Q: The target is the NTF2 fold immunity protein of a polymorphic toxin system from Hymenobacter.

Target sequence: MRTKPGLQAVLLPDQATAVTVVEPLLFRIYGKDNIVRQRPYEAYLIDGFWYVSGTLPNGCDGGVFEIILNAKDSQVLQVTHGK

Starting minibinder: QPLQLKGYIVEFDENGNEKATEGNDPEKKYKIALKIGKSKYLKDKKIRKLFKRIAKELKKELQ

Predicted starting complex, target first:
């Protein structure tokens, strides 16, 4: 039995949705203060996939998060963080 | 045929509201696609191959 058609063709159609979905995951994995310090983020939609990363000011040591998602179904394909 | 590519700088104001500015740095897009295609953490080989092909196309646009 099919219960309901609830999903649109693309779950993450824009950067606002993609960022809203990834922040809670990143906060849980890497810590909220750590992730918020990496704002502003960069978000790239590439042929149906979102690449979202943090940034750091020039000259700062450390790594940033990087997360790759399938825009259609929000599947997380990779989550990494530099130092 | 053209790739679907969009890039954004995502800022937050003092109230926590998101503001995005479209970026259009072709070298950055190329480097991201290449990184995804070479990723040792992304297990799906078809997706890695896709991004290697995308990187080749983006490299042509830089020249």
């Amino acid at each position: 039995m099919r219960t309901k058609p609830g999903l649109q063709a693309v779950l993450l159609p824009d950067q606002a949705t993609a960022v809203t979905v990834v922040e809670p995951l990143l906060f849980r994995i890497y810590g909220k203060d750590n992730i918020v310090r990496q704002r502003p983020y960069e978000a790239y939609l590439i042929d149906g996939f979102w690449y979202v990363s943090g940034t750091l000011p020039n000259g700062c040591d450390g790594g940033v998060f990087e997360i790759i998602l399938n825009a259609k179904d929000s599947q997380v394909l990779q989550v990494t963080h530099g130092k | 045929q053209p790739l679907q590519l969009k890039g954004y700088i995502v800022e937050f104001d003092e109230n926590g509201n998101e503001k995005a500015t479209e970026g259009n740095d072709p070298e950055k897009k190329y480097k991201i696609a290449l990184k995804i295609g070479k990723s040792k953490y992304l297990k799906d080989k078809k997706i890695r191959k896709l991004f290697k092909r995308i990187a080749k196309e983006l490299k042509k646009e830089l020249q």

All structures and binding outcomes here are computed predictions, not measurements.

Does the candidate with binder Glu11 to Ile and Lys28 to Asn show enhanced predicted affinity over the starting design, our reference?

A: No, greatly diminished, and no reliable complex is predicted. In the reference, binder Glu11 rests on target Pro40, while binder Lys28 forms a salt bridge with target Glu42 and lies against Tyr44. Losing that charge pair may matter, but the mutations cannot be judged separately.

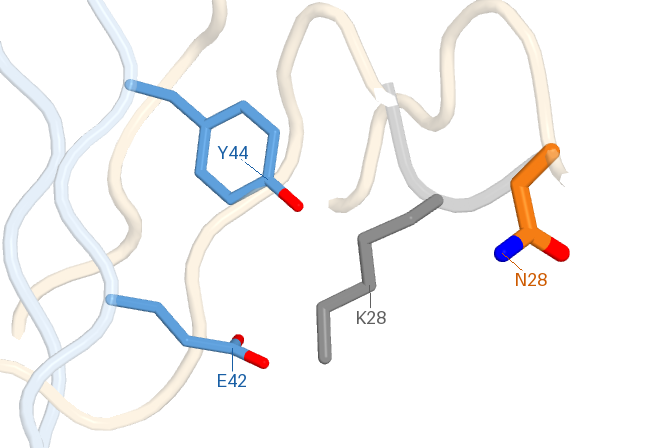
Binder Lys28 to Asn is overlaid on the reference pose, with the old side chain gray, the new one orange, and target Glu42 and Tyr44 blue. In every panel, a dashed line is a polar contact in that particular model; a bond that most other predictions lack is treated as absent in the text.

Q: Would binder Leu5 to Phe be a predicted gain or loss for binding?

A: Neither one, so the reference stays. Both side chains meet target Ile46 from the binder's first strand, and the larger ring finds no new partner.

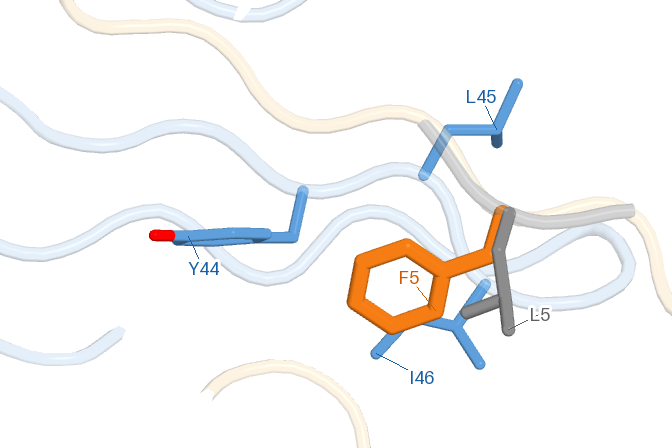
Binder Leu5 to Phe appears beside target Tyr44, Leu45 and Ile46.

Q: Would Tyr8 to Arg with Ile32 to Thr be expected to give me a better binder?

A: No, a far worse one, with no dependable placement on the target. Binder Tyr8 normally touches target Gln15 and Trp50 and pairs its backbone with Ala43. Binder Ile32, in the first helix, covers target Tyr44, Ile46 and Tyr51. Charged or polar replacements probably suit these largely hydrophobic surfaces poorly.

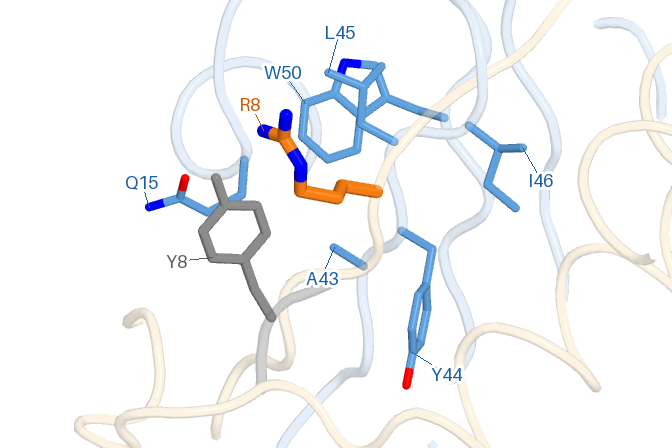
Binder Tyr8 to Arg is overlaid on the reference pose near target Gln15, Ala43 and Trp50.

Q: Is predicted binding gained or reduced with binder Lys28 to Arg and Ile36 to Asn?

A: Sharply reduced, and the binding geometry becomes uncertain. Arginine keeps the positive charge that faces target Glu42, so suspicion falls on putting a polar amide where binder Ile36 meets target Tyr51 and Ile68. Neither mutation is tested alone, however.

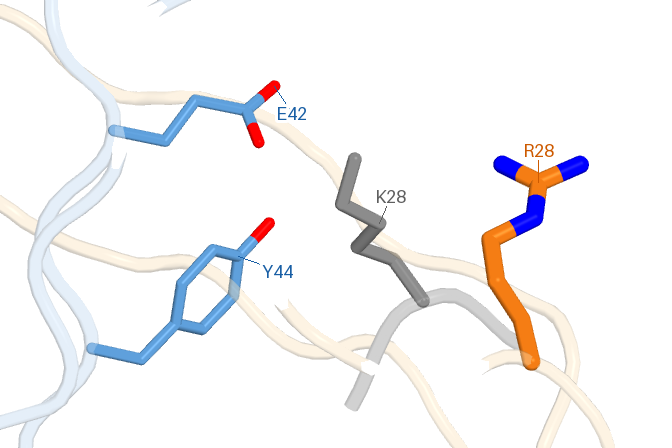
Binder Lys28 to Arg is overlaid on the reference pose beside target Glu42 and Tyr44.

Q: With Glu18 to Met and Lys35 to Phe, is the binder predicted to hold more tightly or more loosely?

A: Much more loosely, without a trustworthy bound structure. In the reference, binder Glu18 touches target Ala16 from the second strand, and binder Lys35 forms a salt bridge to target Glu66 from the first helix. Phenylalanine cannot replace that charge pair, which may explain part of the loss.

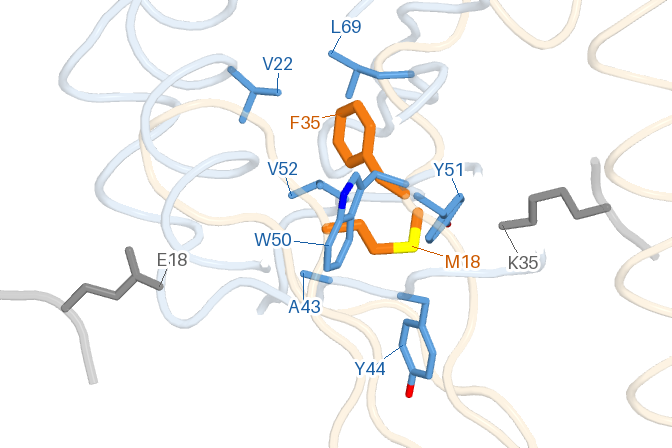
Binder Glu18 to Met and Lys35 to Phe are overlaid on the reference pose, with target residues including Tyr44, Trp50 and Tyr51.

Q: Do binder Gln4 to Lys and Ile36 to Leu enhance computed affinity?

A: No, it is comparable, and neither is kept. Binder loop position 4 retains its hydrogen bond to target Asp47, which involves only backbone atoms. Binder Leu36 holds target Ile68 but releases Tyr51. Elsewhere, binder Leu50 reaches target Phe49, while binder Ile54 leaves target Asp47. Position 36 seems to tolerate a similar hydrophobic residue.

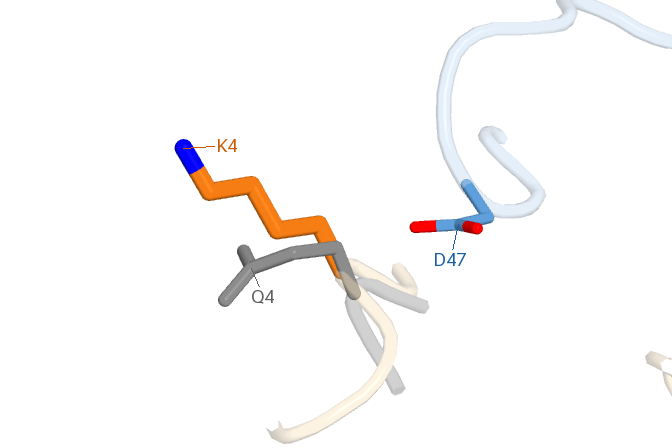
Binder Gln4 to Lys appears beside target Asp47.

Q: Would binder Lys28 to Asp with Phe51 to Asp be a gain or a loss in modelled binding?

A: A large loss. Neither aspartate keeps a lasting contact, so the salt bridge to target Glu42 disappears, along with the ring covering target Ile46 and Phe49 from the binder's second helix. Neighbouring contacts rearrange too. Repulsion from target Glu42 and a charge beside a hydrophobic patch are both plausible causes.

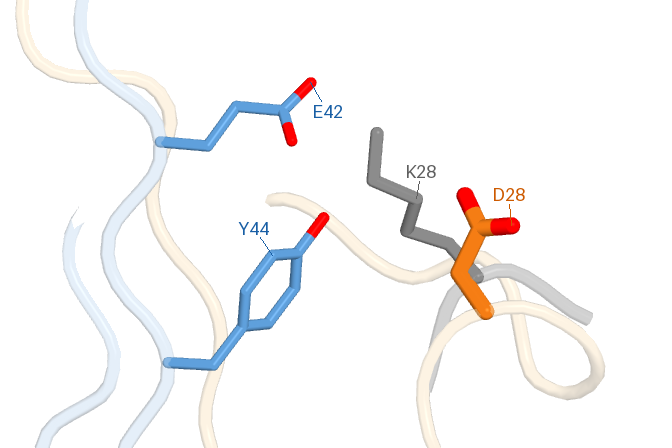
Binder Lys28 to Asp appears with target Glu42 and Tyr44.

Q: Would Ile54 to Leu give me a better binder, according to the predictions?

A: No, a worse one. Binder Ile54, in the second helix, sits against target Ile46 and Asp47, whereas leucine only grazes Ile46. These side chains are equal in size, so the position of the branch appears to matter.

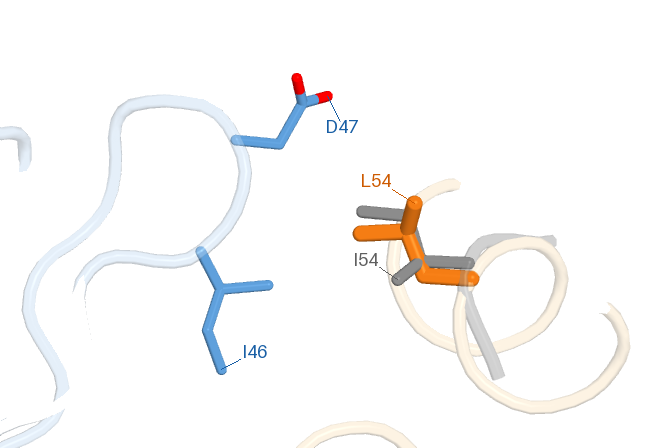
Binder Ile54 to Leu appears beside target Ile46 and Asp47.

Q: Is modelled binding gained or reduced with binder Lys6 to Asn and Gly7 to Ala?

A: Greatly reduced, with no convincing docked arrangement. In the reference's first strand, Lys6 pairs its backbone with target Leu45, and Gly7 just brushes target Ala43 and Tyr44. An added methyl might crowd this pairing, or asparagine might favor the strand less, but the contacts don't settle it.

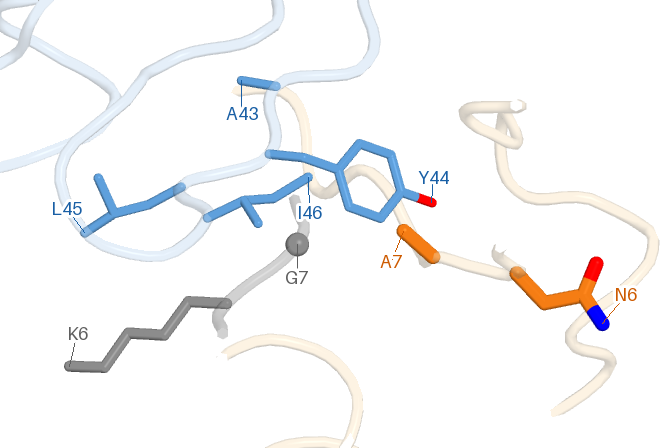
Binder Lys6 to Asn and Gly7 to Ala are overlaid on the reference pose along target Ala43 through Ile46.

Q: Is the candidate with binder Leu42 to Ala expected to bind more tightly or more loosely?

A: Far more loosely. Binder Leu42 reaches from a loop to target Leu77, and the short alanine loses that contact. Binder Ile36 also comes off target Tyr51, suggesting that the leucine supports nearby packing.

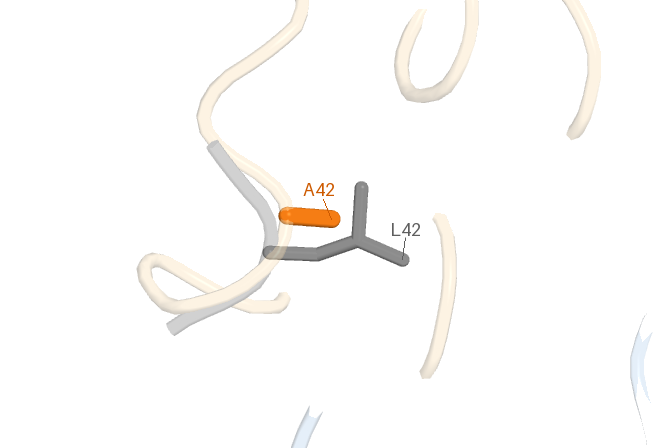
Binder Leu42 to Ala is shown with the old binder overlaid on the new pose and no target residue near enough to draw.

Q: Does binder Ile32 to Thr alone enhance predicted affinity?

A: No, it is diminished. The smaller, more polar threonine retains target Tyr51 but loses Tyr44 and Ile46. Binder Lys28 also leaves target Tyr44, and binder Ile54 leaves target Asp47. The drop is milder than when binder Tyr8 to Arg accompanies it, implying that the arginine adds harm of its own.

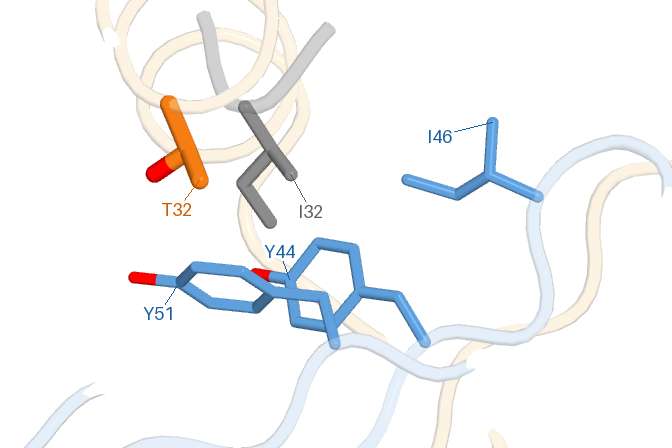
Binder Ile32 to Thr appears among target Tyr44, Ile46 and Tyr51.

Q: Would binder Glu18 to Gln be a gain or a loss for computed binding?

A: A gain, and this candidate becomes the reference. Glutamate only leans on target Ala16. Glutamine keeps that contact, reaches target Val19, and hydrogen-bonds to Thr20 and the Ala16 backbone. Binder Phe12 also picks up target Glu23. Unlike a carboxylate, the amide can donate hydrogen bonds, which probably suits this target helix.

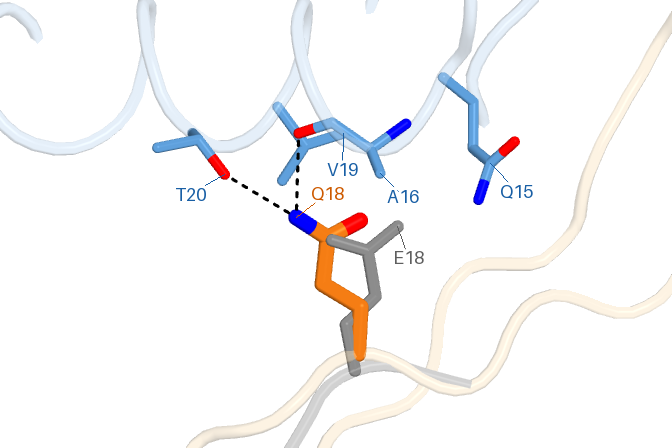
Binder Glu18 to Gln appears with target Gln15, Ala16, Val19 and Thr20.

Q: Would adding Val10 to Ile and Asp25 to Ser give me a better predicted binder?

A: No, an equivalent one, so neither is adopted. Binder Ile10 keeps valine's contacts with target Val19 and Tyr41 and adds Gln15 and Ala43, but binder Glu11 slips off target Pro40. Binder loop position 25 makes no persistent contact either way. Extra packing need not bring a benefit.

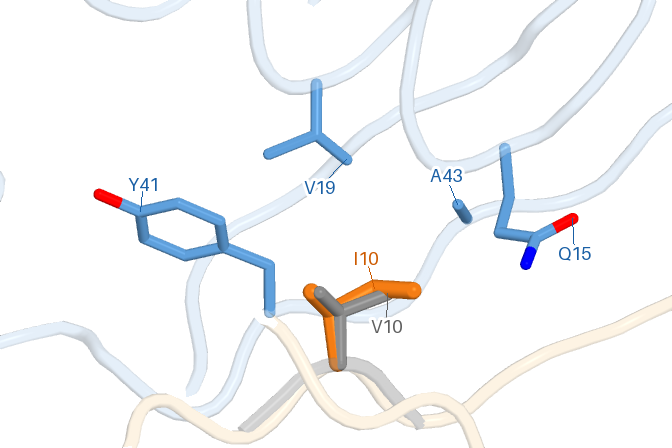
Binder Val10 to Ile appears with target Gln15, Val19, Tyr41 and Ala43.

Q: Is predicted binding gained or reduced when binder Val10 to Ile comes with Gly23 to Asn?

A: Gained, and both enter the reference. Binder Ile10 makes the same contacts as in the previous candidate. Binder Asn23 now hydrogen-bonds to target Tyr44 from a loop where glycine has no stable partner. That bond is a likely contributor, though the asparagine is never tested alone.

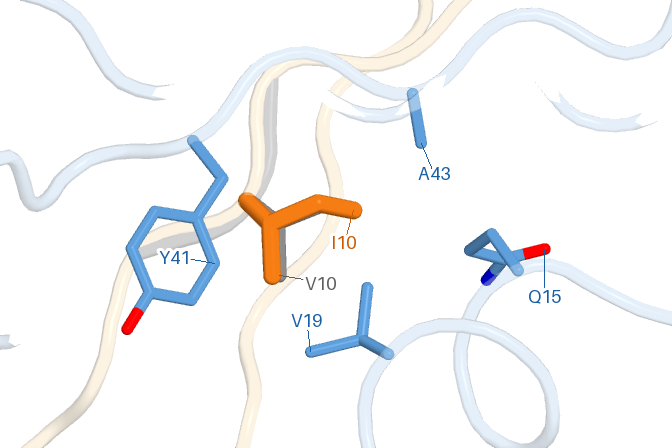
Binder Val10 to Ile is shown beside target Gln15, Val19, Tyr41 and Ala43.

Q: With Ile10 to Val and Lys29 to Phe, is the binder modelled to hold more tightly or more loosely?

A: More tightly, making this the new reference. Restoring binder Val10 gives up target Gln15 and Ala43. In the binder's first helix, Lys29 touches only target Tyr44, while Phe29 also reaches target Ile46. The ring plausibly covers this hydrophobic patch better, although the mutations' effects are not separated.

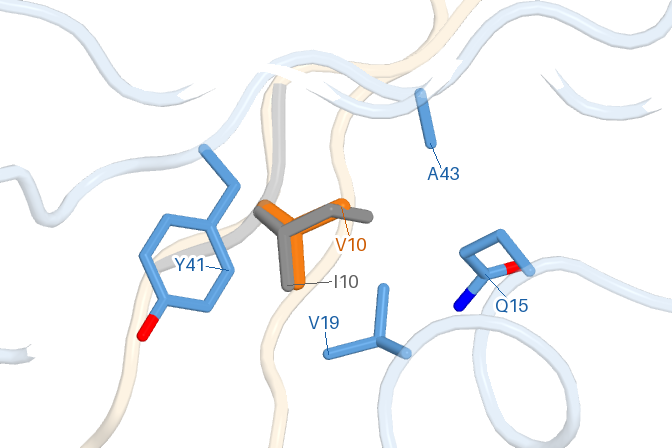
Binder Ile10 to Val appears among target Gln15, Val19, Tyr41 and Ala43.

Q: Do binder Lys6 to Ala and Phe12 to Tyr enhance expected affinity?

A: No, it is comparable, and the reference stands. Binder Ala6 preserves the backbone bond to target Leu45, suggesting that lysine's side chain is dispensable. Binder Tyr12 stays on target Arg39 and Tyr41 but loses Glu23, and binder Gln18 loses its hydrogen bond to target Ala16, without evident net cost.

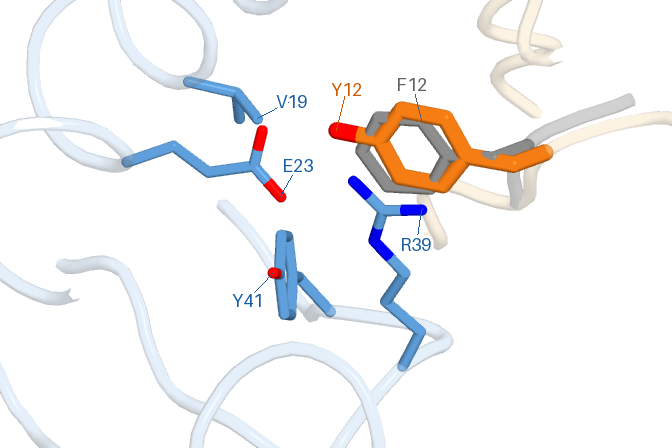
Binder Phe12 to Tyr appears with target Val19, Glu23, Arg39 and Tyr41.

Q: Which design is best overall?

A: The one carrying Glu18 to Gln, Gly23 to Asn and Lys29 to Phe. It is predicted to bind far better than the start, with a confidently modelled interface.

Its sequence: QPLQLKGYIVEFDENGNQKATENNDPEKFYKIALKIGKSKYLKDKKIRKLFKRIAKELKKELQ

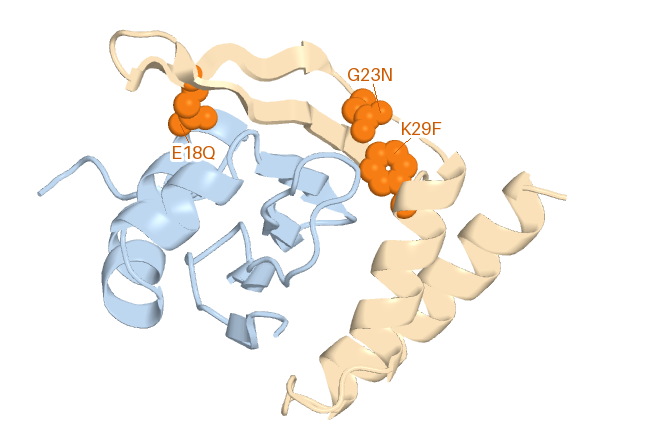
The whole complex shows the target in pale blue and the binder in pale orange, with side chains that differ from the start as orange spheres.

Q: What does this target want from a binder?

A: The predictions favor a strand whose backbone pairs with target Tyr41, Ala43 and Leu45, with binder Tyr8, Val10 and an aromatic residue at 12 packing alongside. Binder positions 4, 5 and 6 accept some variation, while Gly7 is safest left alone.

They also favor hydrophobic cover over target Tyr44, Ile46, Phe49, Tyr51, Ile68 and Leu77. Binder Phe29, Ile32, Ile36, Leu42, Ile47, Phe51 and Ile54 supply much of it. Around that patch, the favored design uses the amides of binder Gln18 and Asn23 for hydrogen bonds, and keeps binder Lys28 and Lys35 opposite target Glu42 and Glu66.

The clearest things to avoid in the binder are shrinking Leu42, making Ile32 smaller and polar, and moving the branch of Ile54. The predictions also discourage putting charges on the hydrophobic face or removing the salt bridges, though that evidence comes from paired mutations.